Target, the XisI protein from Bacteroidota: MDKINQYQEAILSLLTDYAQFGKPGPGLETQIIADKERNHFQLLTVGWQNDSKFVYAIAFHLDIKDGKIWVYQNNTDAMIGDELMERGVDKNDIVLAFHAPSERKYTGFAVA

Starting design, a 64-residue minibinder: VSYYVYLDPGEQLTPEEQDVLREFHLVRLMIKVARDDPEEVRRLEGEAEGLARRLEALKEARAQ

Predicted complex (target, then binder):
Amino acid sequence: MDKINQYQEAILSLLTDYAQFGKPGPGLETQIIADKERNHFQLLTVGWQNDSKFVYAIAFHLDIKDGKIWVYQNNTDAMIGDELMERGVDKNDIVLAFHAPSERKYTGFAVA
Amino acid sequence: VSYYVYLDPGEQLTPEEQDVLREFHLVRLMIKVARDDPEEVRRLEGEAEGLARRLEALKEARAQ
């Protein structure tokens, strides 16, 4: 299995675990959005929490780009870089892209 | 040391809350890097605690 396929599986494993962990309330649905051809991956919650409140919340957004995983959204308390490494991702192939480019050198992951 | 944040599944955070959460994540990574410097760790833990409290205050304010 090549590296890109391994990284796709690592991402989907992470999203699947988080989707199974939380159960949203009635009216809400947790979805994994996975485009393996373009390498875009999201975990989100969507729906009417009640008759007056529509929820659309992206917990994670990850892309595979240039052989690396770019994390554009982490709306959770997860240490997502560590979670990816636990699933076999090389730390130099992880970009925590929700941090500004000037701040990424402090993360211990790749800057780009 | 207690700098924990609580986020409901599917909670939509405001842009300001997202900025605070983003900074909280960065400070936690910096604590891991600084582990051999106890004074820096203590300073960073204080920052993380302050960010966690600020996030909770922002969430409480919008809940009215």

The binder meets the site with its N-terminal loop and first helix. The loop lies along the target's Tyr56, Ala57, Asn75 and Thr76. The helix crosses the target segment from Asn74 to Met79 and reaches Asp82, Phe98, His99, Glu103 and Thr107. All structures and outcomes here are computed predictions, plausible but untested by experiment.

## Variant 1: Q12E

Q12E scores about level with the starting design and is not kept. The binder's Gln12 hydrogen bonds to the backbone of target Tyr56 and rests against Ala57. Glutamate keeps only the Ala57 contact, suggesting that this hydrogen bond contributes little.

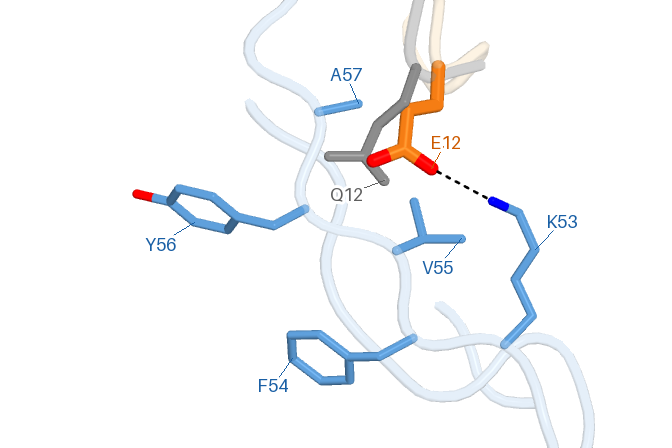
Q12E beside target Tyr56 and Ala57, with the old side chain in gray, the new one in orange and target residues in blue. In every panel, a dashed line is a polar contact in that particular model; the text follows the consensus of the predictions, so the two can differ.

## Variant 2: Q12M+L21I+H25V

With Q12M+L21I+H25V, predicted binding is far weaker, and the model cannot place the binder reliably. Methionine and valine cannot reproduce the side-chain hydrogen bonds from binder Gln12 to target Tyr56 and from binder His25 to target Asn74 and Thr76. Isoleucine also reshapes the side chain facing target Asn75. Any of these could contribute.

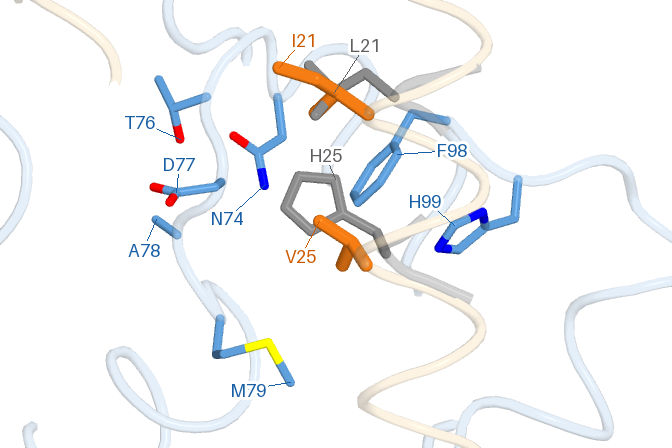
H25V and L21I with target Asn74, Thr76, Asp77 and Phe98.

## Variant 3: L21D

L21D is predicted to be severely damaging, leaving no dependable binding geometry. Leu21, in the binder's first helix, lies against target Asn75. Although that neighbor is polar, covering it with aspartate probably means stripping water from a charge while giving up nonpolar contact.

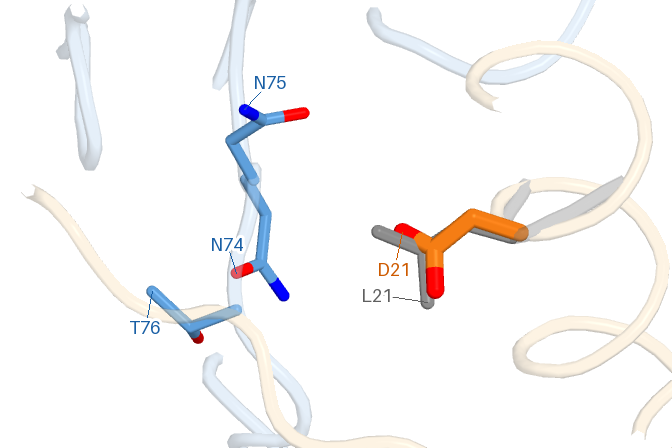
L21D, overlaid on the earlier pose, near target Asn74, Asn75 and Thr76.

## Variant 4: D8G

D8G scores above the starting design and becomes the best design so far. Asp8 in the binder loop has no lasting target contact, and glycine only grazes target Asn75 and Thr76. The gain appears next door, where the backbone of binder Leu7 now hydrogen bonds with target Asp77. Removing a negative charge near Asp77, or loosening the loop, may let the chains approach.

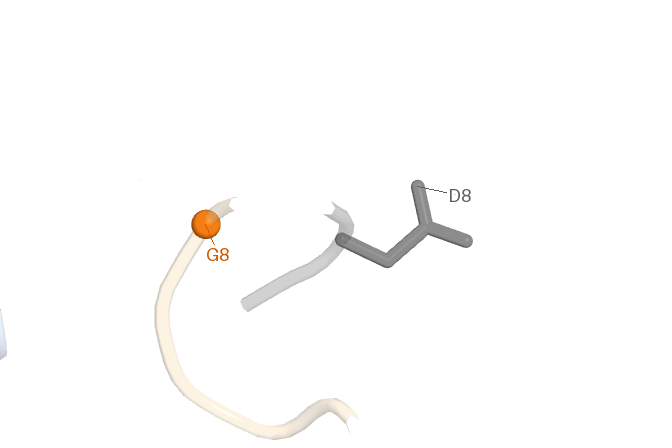
D8G, with the old binder overlaid on the new pose and no target residue near enough to draw.

## Variant 5: P9A+R28E+K32F

Predicted affinity falls sharply with P9A+R28E+K32F, and the binder's position becomes uncertain. In the best design so far, binder Pro9 touches target Tyr18, Arg28 hydrogen bonds to the target's Asp77 backbone and leans on Met79, and Lys32 forms a salt bridge with target Asp82. Losing positive charge and adding negative charge beside these aspartates could be costly, but the mutations' effects cannot be separated.

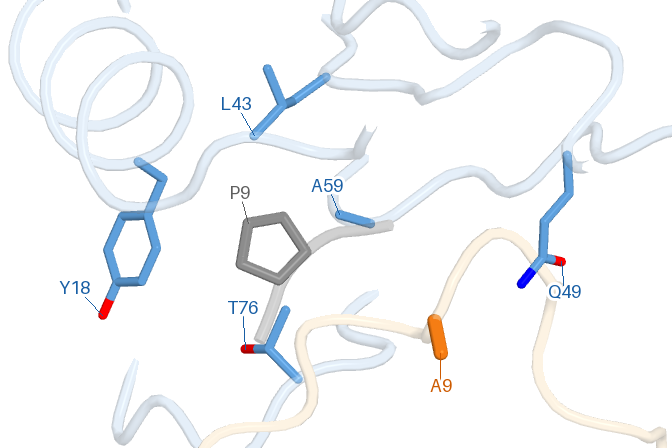
P9A, overlaid on the earlier pose, with target Tyr18, Leu43 and Thr76.

## Variant 6: L26Q

L26Q is expected to be a much weaker binder, with no trustworthy pose. The binder's Leu26 sits against target His99 and Glu103. Both have polar ends, but also ring faces or carbon chains that leucine can cover. Glutamine's failure to substitute suggests that this patch needs a nonpolar partner.

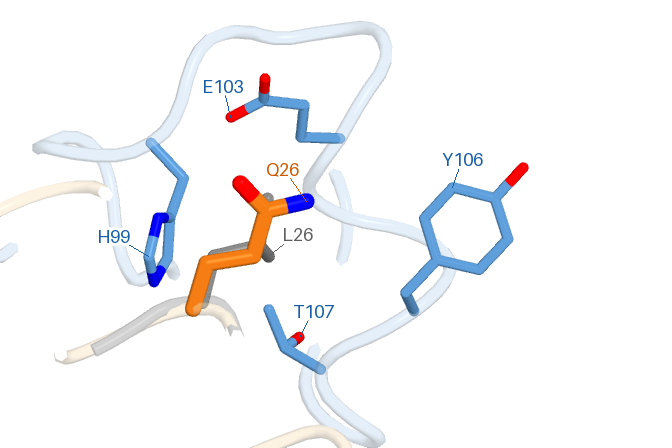
L26Q among target His99, Glu103, Tyr106 and Thr107.

## Variant 7: R22Y+L26W+M30S

R22Y+L26W+M30S scores far below the best design so far and yields no convincing complex. These mutations alter one stripe of the binder helix, where Arg22 hydrogen bonds to the backbone of target Phe98, Leu26 covers target His99 and Glu103, and Met30 meets target Tyr106. The aromatic rings may crowd the surface, while serine is probably too short to reach Tyr106.

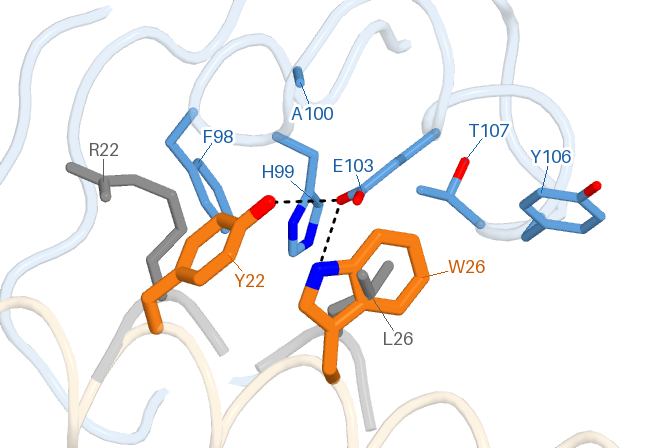
L26W and R22Y beside target Phe98, His99, Glu103 and Tyr106.

## Variant 8: L7E+Q18F+L21M

Predicted binding is weaker with L7E+Q18F+L21M. Binder Phe18 makes fuller contact than glutamine did, against target Gln73, Asn75 and Phe98, and Met21 shifts from target Asn75 to Thr76. However, binder Glu7 loses both leucine's contact with target Thr76 and the backbone bonds to Asp77, perhaps through charge repulsion. The added aromatic contact does not rescue the combination.

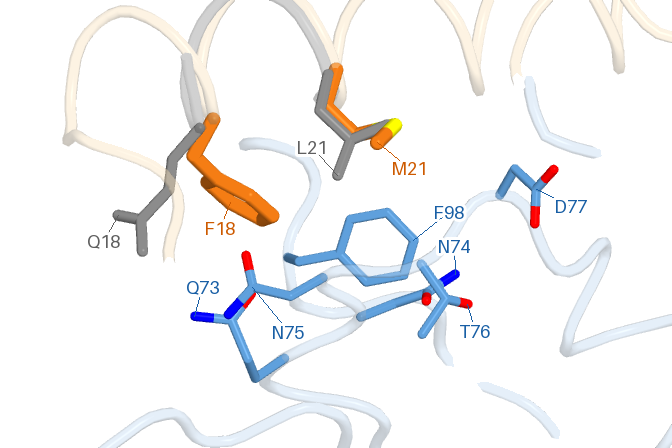
Q18F and L21M with target Gln73, Asn75, Thr76 and Phe98.

## Variant 9: Q12F+L21A+L29F

Q12F+L21A+L29F is predicted to be highly damaging, and the binder docks differently. Its Phe12 and Ala21 lose hold of target Tyr56 and Asn75, respectively. Binder position 29 leaves target Thr107 and, as phenylalanine, settles against Ala57, Ile58, Ala59, Asn75 and Thr76. These contacts belong to another pose, so they say little about what fits the original one.

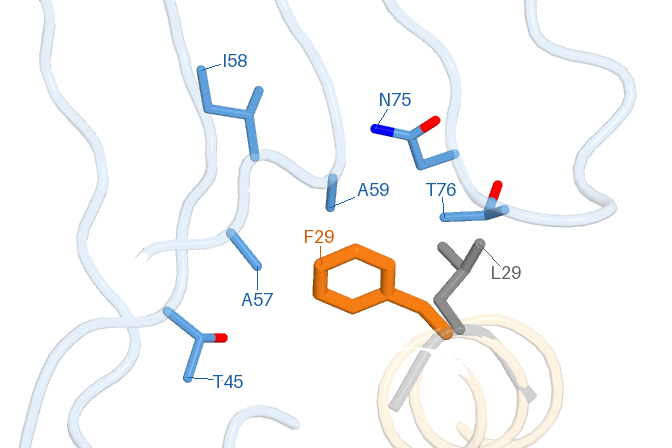
L29F near target Ala57, Ile58, Ala59, Asn75 and Thr76, with the old binder overlaid on the new pose.

## Variant 10: P9Y

With P9Y, predicted affinity falls. Binder Pro9 rests on target Tyr18, whereas tyrosine reaches toward target Pro24 and Leu28. Binder Gln12 gains contact with target Tyr56, but the Leu7 backbone bonds to target Asp77 disappear. The large ring seems to draw the loop away without providing an equally useful hold.

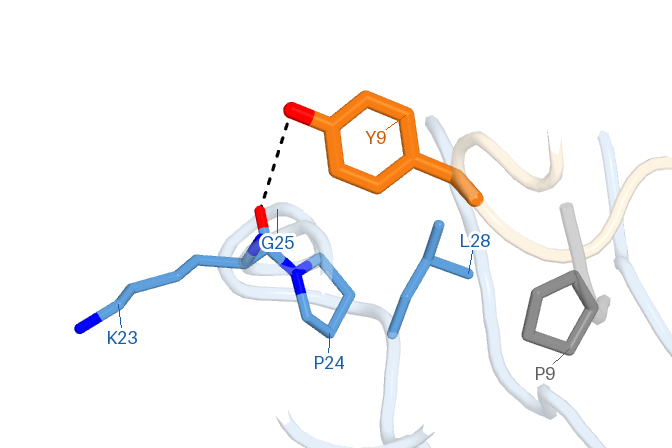
P9Y near target Pro24 and Leu28, with the old binder overlaid on the new pose.

## Variant 11: G8Q+L26I+V33L

G8Q+L26I+V33L scores below the best design so far. On the binder helix, Ile26 keeps target His99 but trades Glu103 for Tyr106 and Thr107, and Leu33 meets target Gly108 more firmly than valine did. In the loop, Gln8 finds no stable partner, and the Leu7 backbone bonds to target Asp77 are lost. That loss may matter, though no mutation is isolated.

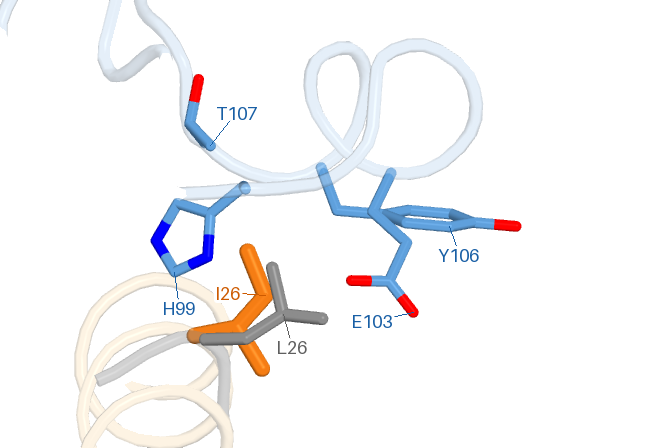
L26I with target His99, Glu103, Tyr106 and Thr107.

## Variant 12: P9L+G10H+H25Q

P9L+G10H+H25Q is expected to be a stronger binder and becomes the best design so far, retaining D8G. Binder Leu9 keeps the contact with target Tyr18 and adds Thr76. Where Gly10 only skimmed the surface, histidine fits against target Pro24, Thr30 and Thr45, hydrogen bonding to Thr45 and the Gly22 backbone. Binder Gln25 bonds to the backbones of target Asn74 and Thr76, much as histidine engaged those residues.

The binder loop also changes its grip. Leu7 releases target Thr76 and Asp77, while the backbones of Gly8 and Glu11 bond to target Asn75. The Leu7 bonds are therefore replaceable. His10 is a plausible source of the gain, but the credit belongs to the set.

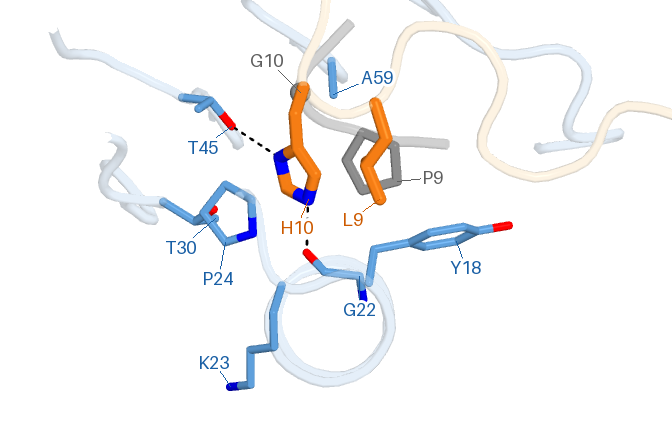
P9L and G10H among target Tyr18, Gly22, Pro24, Thr30 and Thr45.

## Variant 13: V5A

V5A is predicted to be tolerated, with no clear gain, and is not kept. Valine and alanine at this binder loop position both just brush target Asp77. The bond from binder Arg22 to the target's Phe98 backbone drops out without an evident penalty.

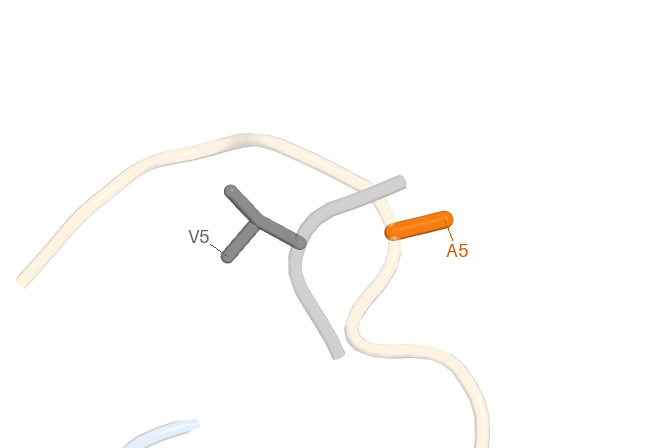
V5A, with the old binder overlaid on the new pose and no target residue within drawing range.

## Variant 14: S2V

S2V leaves predicted binding essentially unchanged, so serine stays. Near the binder's N terminus, neither side chain engages the target consistently, which fits the neutral result.

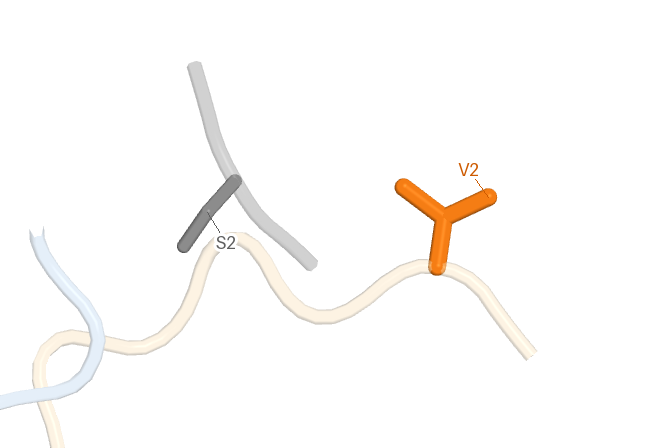
S2V, with the old binder overlaid on the new pose and no target residue close enough to show.

## Variant 15: L29E

Predicted affinity rises with L29E, which is carried forward. Binder Glu29 preserves leucine's contacts with target Met79 and Thr107 and adds Leu96, while binder Met30 gains contact with target Tyr106. Glutamate's carbon chain may supply the packing, and nearby binder Lys32 might offset its charge. Still, the carboxylate lies near target Asp82, so the contacts do not fully explain the gain.

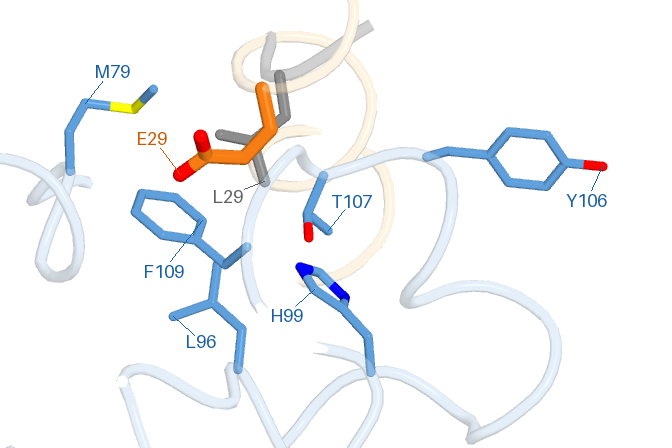
L29E among target Met79, Leu96, Tyr106 and Thr107.

## Variant 16: K32A

K32A scores about the same as the best design so far and is not adopted. Alanine gives up the salt bridge from binder Lys32 to target Asp82. Binder Glu29 leaves target Met79 and hydrogen bonds to His99, which may compensate, while binder Tyr6 loses target Phe21. In this setting, neither the salt bridge nor charge balancing by Lys32 appears essential.

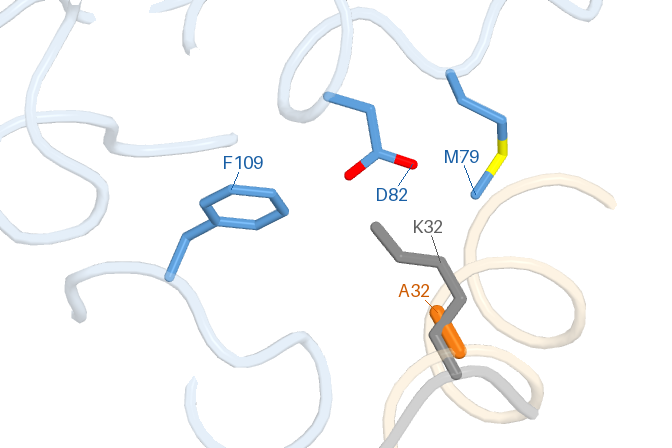
K32A beside target Met79, Asp82 and Phe109.

## Variant 17: G8T

G8T is predicted to be neutral, and glycine is retained. Binder Thr8 keeps the backbone bond to target Asn75 and adds a bond to that residue's backbone, while binder Val5 settles against target Asp77. Glycine's flexibility is thus not required in this loop arrangement, and the earlier benefit of D8G may owe more to removing aspartate.

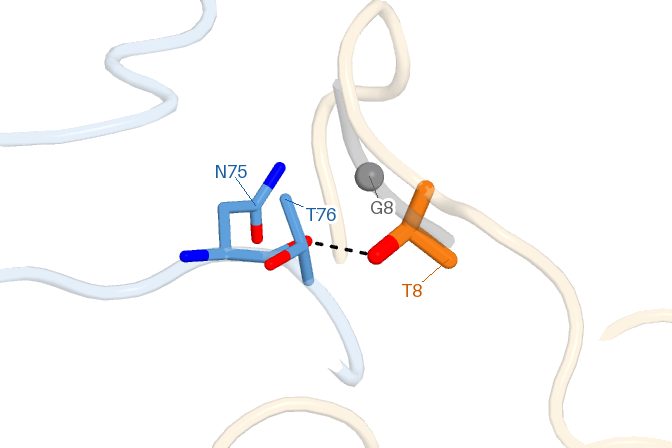
G8T next to target Asn75 and Thr76.

## The resulting design

The best design overall carries D8G+P9L+G10H+H25Q+L29E. It scores far above the starting design, and its interface is modelled with confidence.

Final sequence: VSYYVYLGLHEQLTPEEQDVLREFQLVREMIKVARDDPEEVRRLEGEAEGLARRLEALKEARAQ

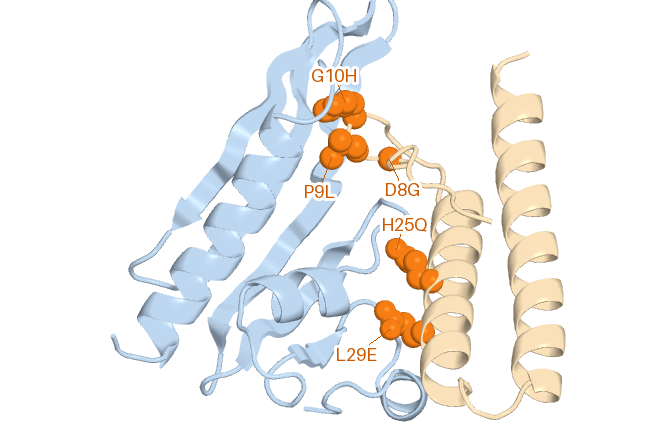
The whole final complex, with the target in pale blue, the binder in pale orange and side chains that differ from the start as orange spheres.

## What this target wants

The predictions favor a binder that holds the target's Asn74 to Asp77 segment with both loop and helix. The binder backbone does much of this, bonding to target Asp77 from Tyr4 and Tyr6 and to Asn75 from Gly8 and Glu11. Position 8 suits a small, uncharged residue. Leucine at 9, against target Tyr18, and histidine at 10, against target Thr45, are favored as a set with glutamine at 25, which bonds to the target backbone.

On the binder helix, the clearest predicted preferences are for leucine at 21, over target Asn75 and Thr76, and at 26, over target His99 and Glu103. Glutamate is preferred to leucine at 29. Arg22, Arg28 and Met30 contact target Phe98, Met79 and Tyr106, respectively, and are sensible to keep, although none was changed alone. Binder positions 2, 5, 12 and 32 tolerate the single mutations tried.

The predictions argue against aspartate at binder positions 8 and 21, glutamine at 26 and tyrosine at 9. Every variant that introduces phenylalanine, tyrosine or tryptophan scores lower, though mostly alongside other mutations, so large aromatic side chains deserve caution here.